Minibinder mutations against ribosomal protein bS6

The target was small ribosomal subunit protein bS6 from Alphaproteobacteria.

Target sequence: MPNYEHVFICRQDLTSAQAETIAEEFKGTLIDNGGKVFGTEYWGLRSIAYRMNKNRKGHYFMFKSESNSKAVAEMERLMNIHEDIMRFLTIKVKEHADGDSIMMNNKSKDDEERV

Starting minibinder sequence: SEKEELEKLKKELIEAIEEKNLDKLIEIARKLKGSEIIEKFRNYKNFEELSDEDKFFYLQIAIERYIEHKINELKKKQ

Computed backbone of the complex, before any changes:
Amino acid sequence: MPNYEHVFICRQDLTSAQAETIAEEFKGTLIDNGGKVFGTEYWGLRSIAYRMNKNRKGHYFMFKSESNSKAVAEMERLMNIHEDIMRFLTIKVKEHADGDSIMMNNKSKDDEERV
Amino acid sequence: SEKEELEKLKKELIEAIEEKNLDKLIEIARKLKGSEIIEKFRNYKNFEELSDEDKFFYLQIAIERYIEHKINELKKKQ
Repeated sequence: MPNYEHVFICRQDLTSAQAETIAEEFKGTLIDNGGKVFGTEYWGLRSIAYRMNKNRKGHYFMFKSESNSKAVAEMERLMNIHEDIMRFLTIKVKEHADGDSIMMNNKSKDDEERV
Repeated sequence: SEKEELEKLKKELIEAIEEKNLDKLIEIARKLKGSEIIEKFRNYKNFEELSDEDKFFYLQIAIERYIEHKINELKKKQ
């Protein structure tokens, strides 16, 4: 099965605990459809503004999976209709990276140093 | 070296994000063999049909993840 990274953003007015619950629900959806989940990273509450809309932020999550295309499509279908999901991105990767991503390092050094 | 080039592009990425410069993100993607990066979007929407806000979001994440995986790949080969 291919390897994926799944990045998604929850709306900012949720608590981090509420956003984490949503992350667990999507991981469960992937597992229920035959996927495997290897890890989850919370990248913090970060800006999503392209231009000078300074007030738009979201809770960024990434989780790593090994999954079939049907399971990914079902999870993404549910993400598309979920009222608390602002954006998501699925990235196909050759293998999962060891250790924490660069975004976790930025979180530990303050959220202002987004990639 | 390839690793040094990737670190340079990582700096360019950070600058482009801070400047809100979508054209620069697109340029970086082309330097990184942009078809590989952009192909990750084609299953849902044509990338060219996305809004500039969505393009900015997706490119910054896709480029950053691509660079990290390439650096990690180079470390593992040695």

All structures and binding effects here are model predictions, and experiments might show otherwise.

The first candidate carried K40→W in binder helix 3 and F56→M in helix 4, and ranked about the same as the starting design. Where K40 had rested against target I91, the tryptophan touched T90 and K92 on that strand and hydrogen-bonded to the T90 backbone. Methionine kept the phenylalanine's contact with target Y50. The pose shifted and binder E53 lost its salt bridge to target R87, so gains and losses may have cancelled. The starting design remained the reference, the best design so far and the base for further mutations.

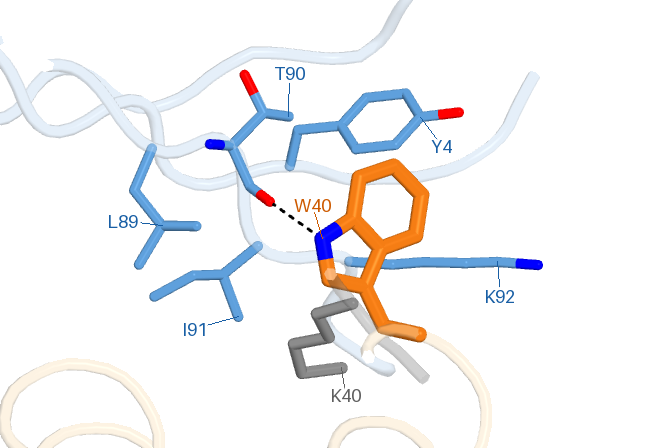
K40→W near target Y4, L89, T90, I91 and K92, with the old side chain gray, the new one orange and target residues blue. Throughout, dashed lines are the polar contacts of just the one model drawn; a bond that most other predictions lack is treated as absent in the text.

Predicted affinity was higher with D23→N in helix 2 and E68→Q in helix 4, and both entered the reference. Position 23 had no stable target contact in either form. E68 had touched target S101 and I102 and bonded to the I102 backbone, whereas Q68 hydrogen-bonded to the backbone of target D98 and D100. A neutral amide may suit this acidic loop better than a carboxylate, though neither mutation was tested alone. Binder I14, I17 and F57 also gained contacts with target I102, M103 and F88, respectively.

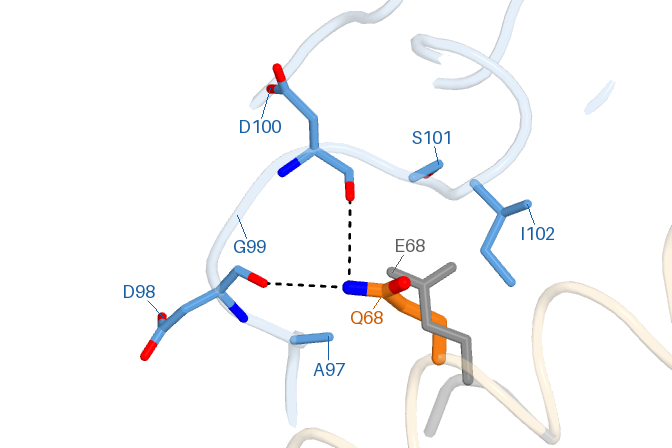
E68→Q beside target residues A97 through I102.

E64→S, alone in helix 4, ranked better and was kept. The glutamate had contacted target I102 and M103 and hydrogen-bonded to the I102 backbone, while serine touched only M103. Binder Q68 took up a bond to the target I102 backbone and released the one to D98. Removing a long, charged side chain beside two hydrophobic target residues may have let this segment settle more comfortably.

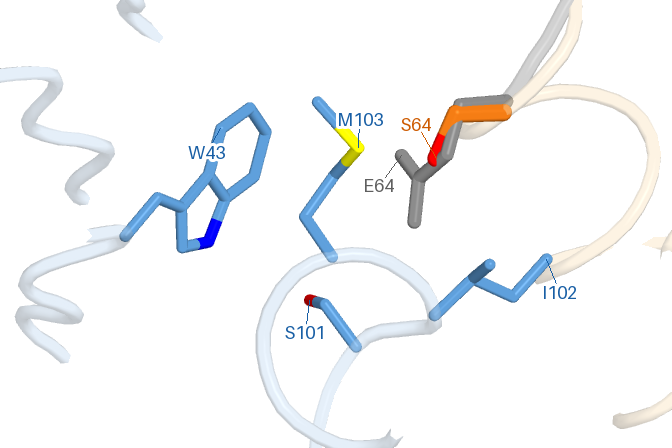
E64→S with target W43, S101, I102 and M103.

R42→Y in helix 3 was computed to be favorable and joined the reference. Neither the arginine nor the tyrosine made lasting contact with the target, so the interface contacts did not explain the gain.

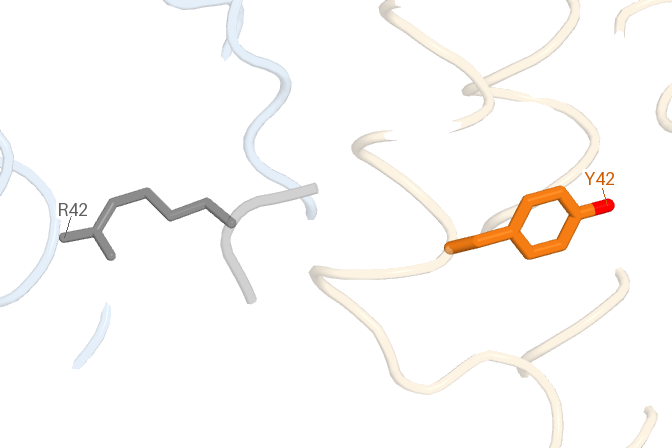
R42→Y, with the old binder laid onto the new pose and no target residue near enough to draw.

Q68→T in helix 4 gave much lower predicted affinity, and the reference kept Q68. Like glutamine, threonine touched target S101 and hydrogen-bonded to the I102 backbone, leaving the large drop unexplained by contacts. One possibility is that a short, β-branched side chain was less well accommodated in the helix.

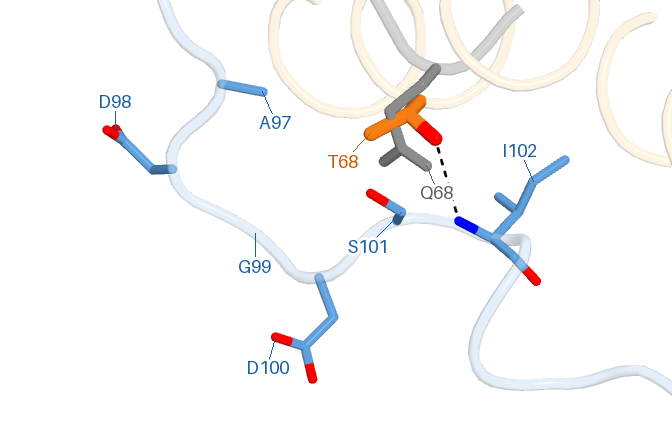
Q68→T beside target residues A97 through I102.

A candidate pairing E36→D in helix 3 with R65→L in helix 4 ranked far worse and was dropped. The shorter aspartate lost the salt bridge from E36 to target K94. R65 had formed a salt bridge with target E5, hydrogen-bonded to S101 and lain against W43 and I91; leucine retained only the I91 contact. Losing these polar links probably mattered, but the cost could not be divided between the mutations.

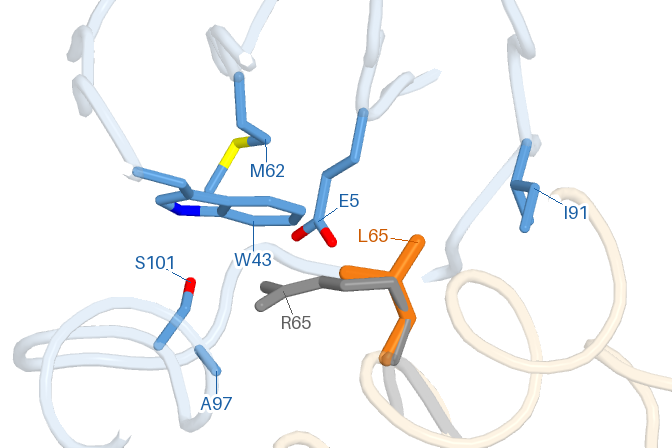
R65→L among target E5, W43, M62, I91 and S101.

The combination of K20→N in a binder loop with E53→D and Q60→M in helix 4 was computed to be strongly unfavorable, leaving the reference unchanged. K20 had reached target Y50, M52 and the K54 backbone, and E53 had formed a salt bridge with target R56. Their shorter replacements both engaged only target Y50, touching it and bonding to its backbone. Methionine sat against target Y60 and M103, which Q60 had merely grazed. The lost reach along the target loop may have outweighed these new contacts.

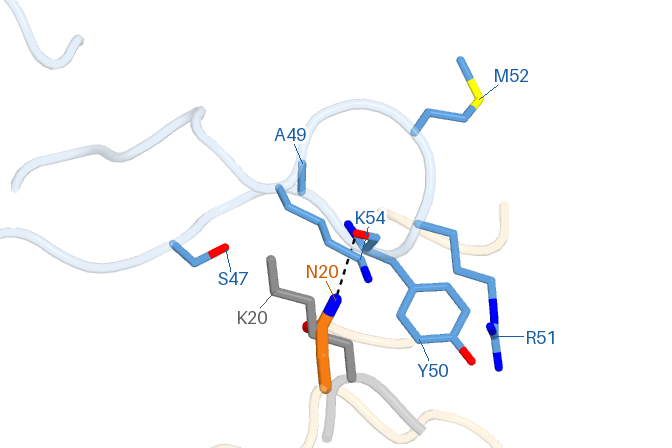
K20→N near target A49, Y50, R51, M52 and K54.

With K10→F in helix 1 and R65→V in helix 4, predicted affinity was much lower, and neither mutation was kept. Phenylalanine touched target I102 as the lysine had. Valine held on to target I91 but gave up the arginine's interactions with E5, W43 and S101, and binder H69 lost packing against target E5 and A97. The resemblance to the leucine candidate pointed to the loss of R65 as the likely cause.

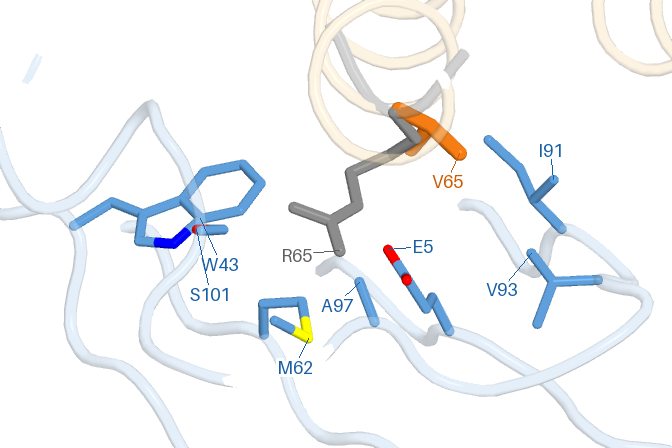
R65→V among target E5, W43, I91, A97 and S101.

K40→Y in helix 3 together with F57→L in helix 4 ranked better and became the reference. K40 had by then no persistent target contact, whereas the tyrosine lay against target I91 and K92. Leucine kept the phenylalanine's contacts with target I9 and R87 but not Y60. Binder I37 and F41 gained contacts with target V93 and L89, respectively, while some contacts with target Y50, M52 and I102 disappeared. Fuller nonpolar coverage of the strand may explain the pair's advantage.

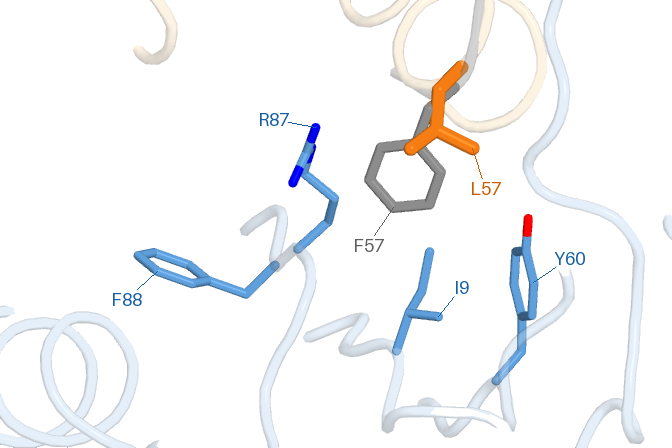
F57→L with target I9, Y60, R87 and F88.

Predicted affinity was higher for a candidate combining E18→M in helix 1, K20→E in the following loop and E36→Y in helix 3, and all three were carried forward. E20 kept the lysine's contact with target Y50, added R51, exchanged a backbone hydrogen bond to A49 for one to R51, and formed a salt bridge with K54. A negative charge plausibly suited this basic loop. Y36 lay along target K92, V93 and K94, where glutamate had only brushed the lysines. Position 18 went from a marginal contact with target K107 to no stable one. The individual contributions were not separated.

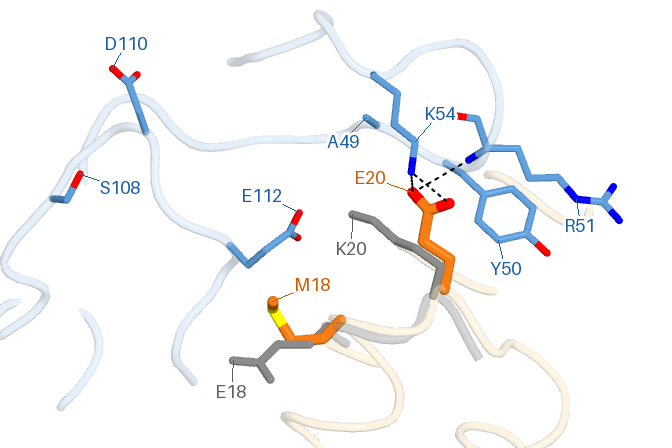
K20→E and E18→M with target A49, Y50, R51, K54, S108, D110 and E112.

Y36→R in helix 3 plus L57→Q in helix 4 ranked far worse and was discarded. Arginine still touched target V93 and K94 but lost K92, and it brought positive charge near those lysines. Glutamine traded the leucine's contacts with target I9 and R87 for one with I48 and a hydrogen bond to Y60. Binder Q68 also lost its bond to the target I102 backbone. Charge repulsion and a polar group at a hydrophobic site could each have contributed.

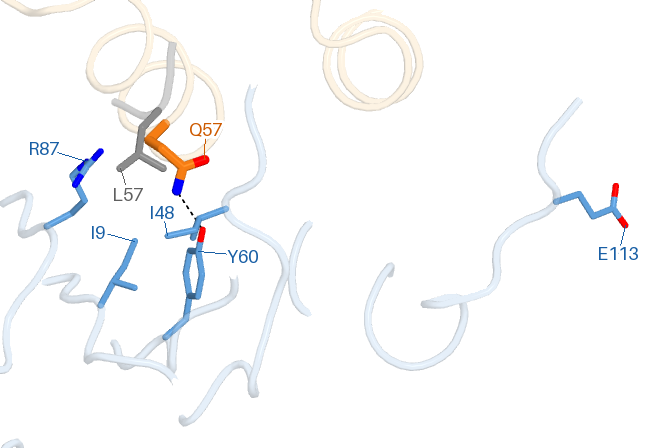
L57→Q near target I9, I48, Y60 and R87.

The pair I37→S in helix 3 and A62→W in helix 4 was computed to be unfavorable and was not adopted. Serine lost the isoleucine's hold on target I91 and V93, and neighboring binder Y36 left target K92 and V93 while gaining I91. Tryptophan pressed against target L89 and I91, which alanine had scarcely reached. The added bulk apparently did not make up for the lost packing, and may itself have disturbed the fit.

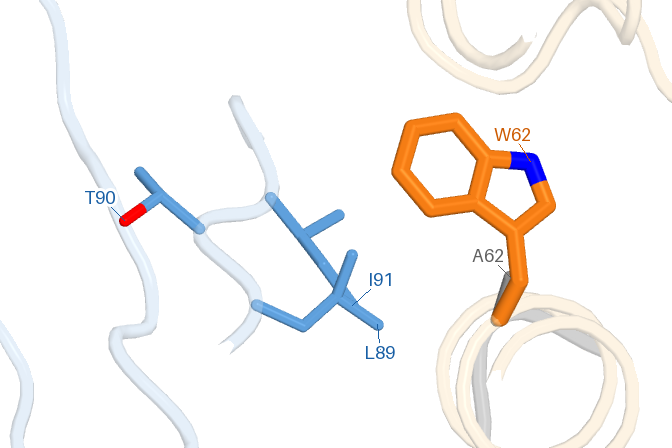
A62→W beside target L89, T90 and I91.

Y44→W in helix 3 left predicted affinity essentially unchanged, so the reference retained tyrosine. Both rings lay against target L89 and T90 and hydrogen-bonded to E76 and T90, although tryptophan leaned on F88 instead of E76. Binder K45 lost its links to target F88 and L89. Either aromatic side chain with a hydrogen-bond donor seemed able to serve here.

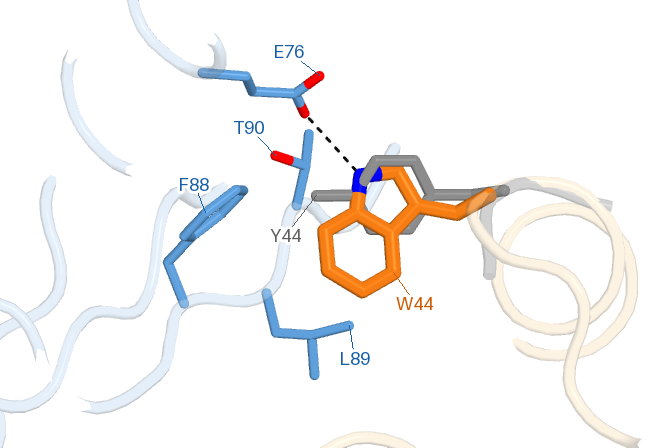
Y44→W with target E76, F88, L89 and T90.

A candidate with I17→L in helix 1 and R65→F in helix 4 ranked worse and was set aside. Position 17 lost only a faint contact with target V115. Phenylalanine spread over target E5, V7, W43, M62 and I91, but could not replace the arginine's salt bridge to E5 or hydrogen bond to S101. Its broad packing may explain why the drop was smaller than with leucine or valine, although the accompanying mutations differed.

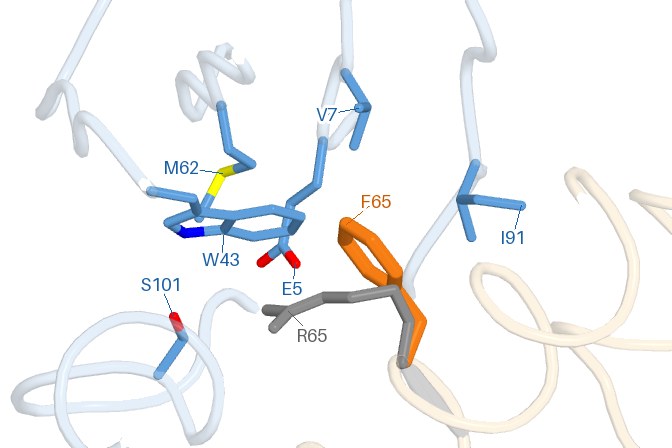
R65→F among target E5, V7, W43, M62, I91 and S101.

Combining I37→V in helix 3 with Q60→E in helix 4 lowered predicted affinity, and the reference stood. Valine, one carbon smaller than isoleucine, still met target I91 but no longer V93. Position 60 went from grazing target V115 to a salt bridge with R114. That bridge, near the probably flexible end of the target chain, may have been worth less than the V93 contact, which the serine candidate had also lost.

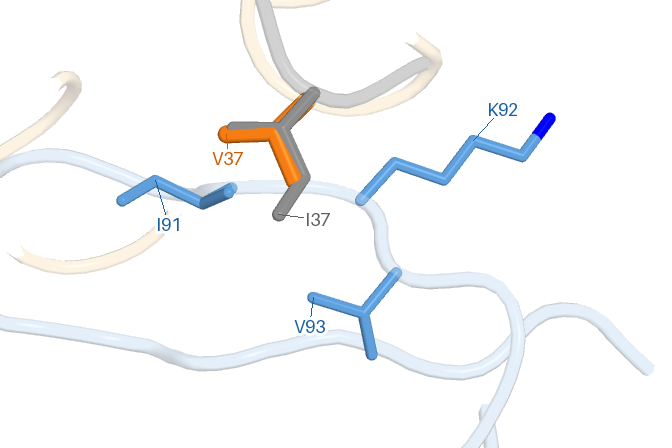
I37→V beside target I91, K92 and V93.

Y40→H in helix 3 ranked about level with the reference, which kept tyrosine. The smaller ring maintained contact with target K92 but not I91. That loss seemed to cost little, perhaps because binder I37 and R65 also covered target I91.

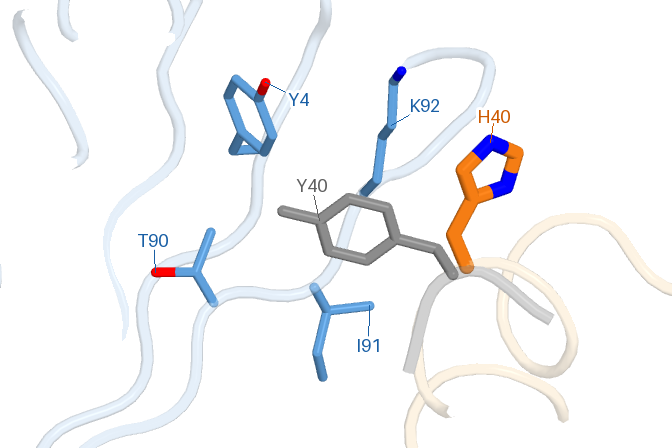
Y40→H with target Y4, T90, I91 and K92.

The best design overall carried E18→M, K20→E, D23→N, E36→Y, K40→Y, R42→Y, F57→L, E64→S and E68→Q. It ranked far better than the start, and its interface was predicted with confidence.

Final sequence: SEKEELEKLKKELIEAIMEENLNKLIEIARKLKGSYIIEYFYNYKNFEELSDEDKFLYLQIAISRYIQHKINELKKKQ

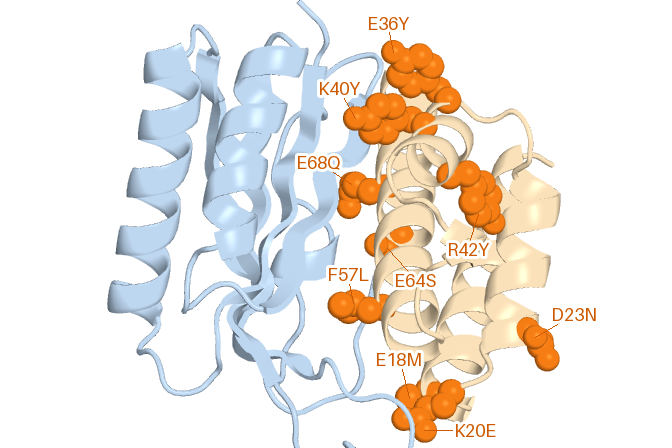
The whole final complex, with the target pale blue, the binder pale orange and side chains that differ from the start as orange spheres.

Overall, the predictions favored a binder that covered the target's sheet with nonpolar side chains and met the nearby charges with complementary ones. Binder Y36, I37, Y40, F41, Y44 and Y58 lined the target stretch from R87 to K94, while binder L57 and I61 covered target I9 and V7. Candidates with isoleucine at 37 and a hydrophobic residue at 57 fared best. Position 40 tolerated histidine, and position 44 tryptophan.

Among polar binder residues, the predictions favored arginine at 65, which joined packing to a salt bridge with target E5. They also favored designs with glutamates at 20 and 53, long enough to reach target K54 and R56, and with neutral S64 and Q68 beside target S101 to M103. The changes to avoid were threonine at 68 and, on the evidence of combined mutations, a nonpolar residue at 65, a smaller one at 37, arginine or aspartate at 36, glutamine at 57, and shorter side chains at 20 and 53.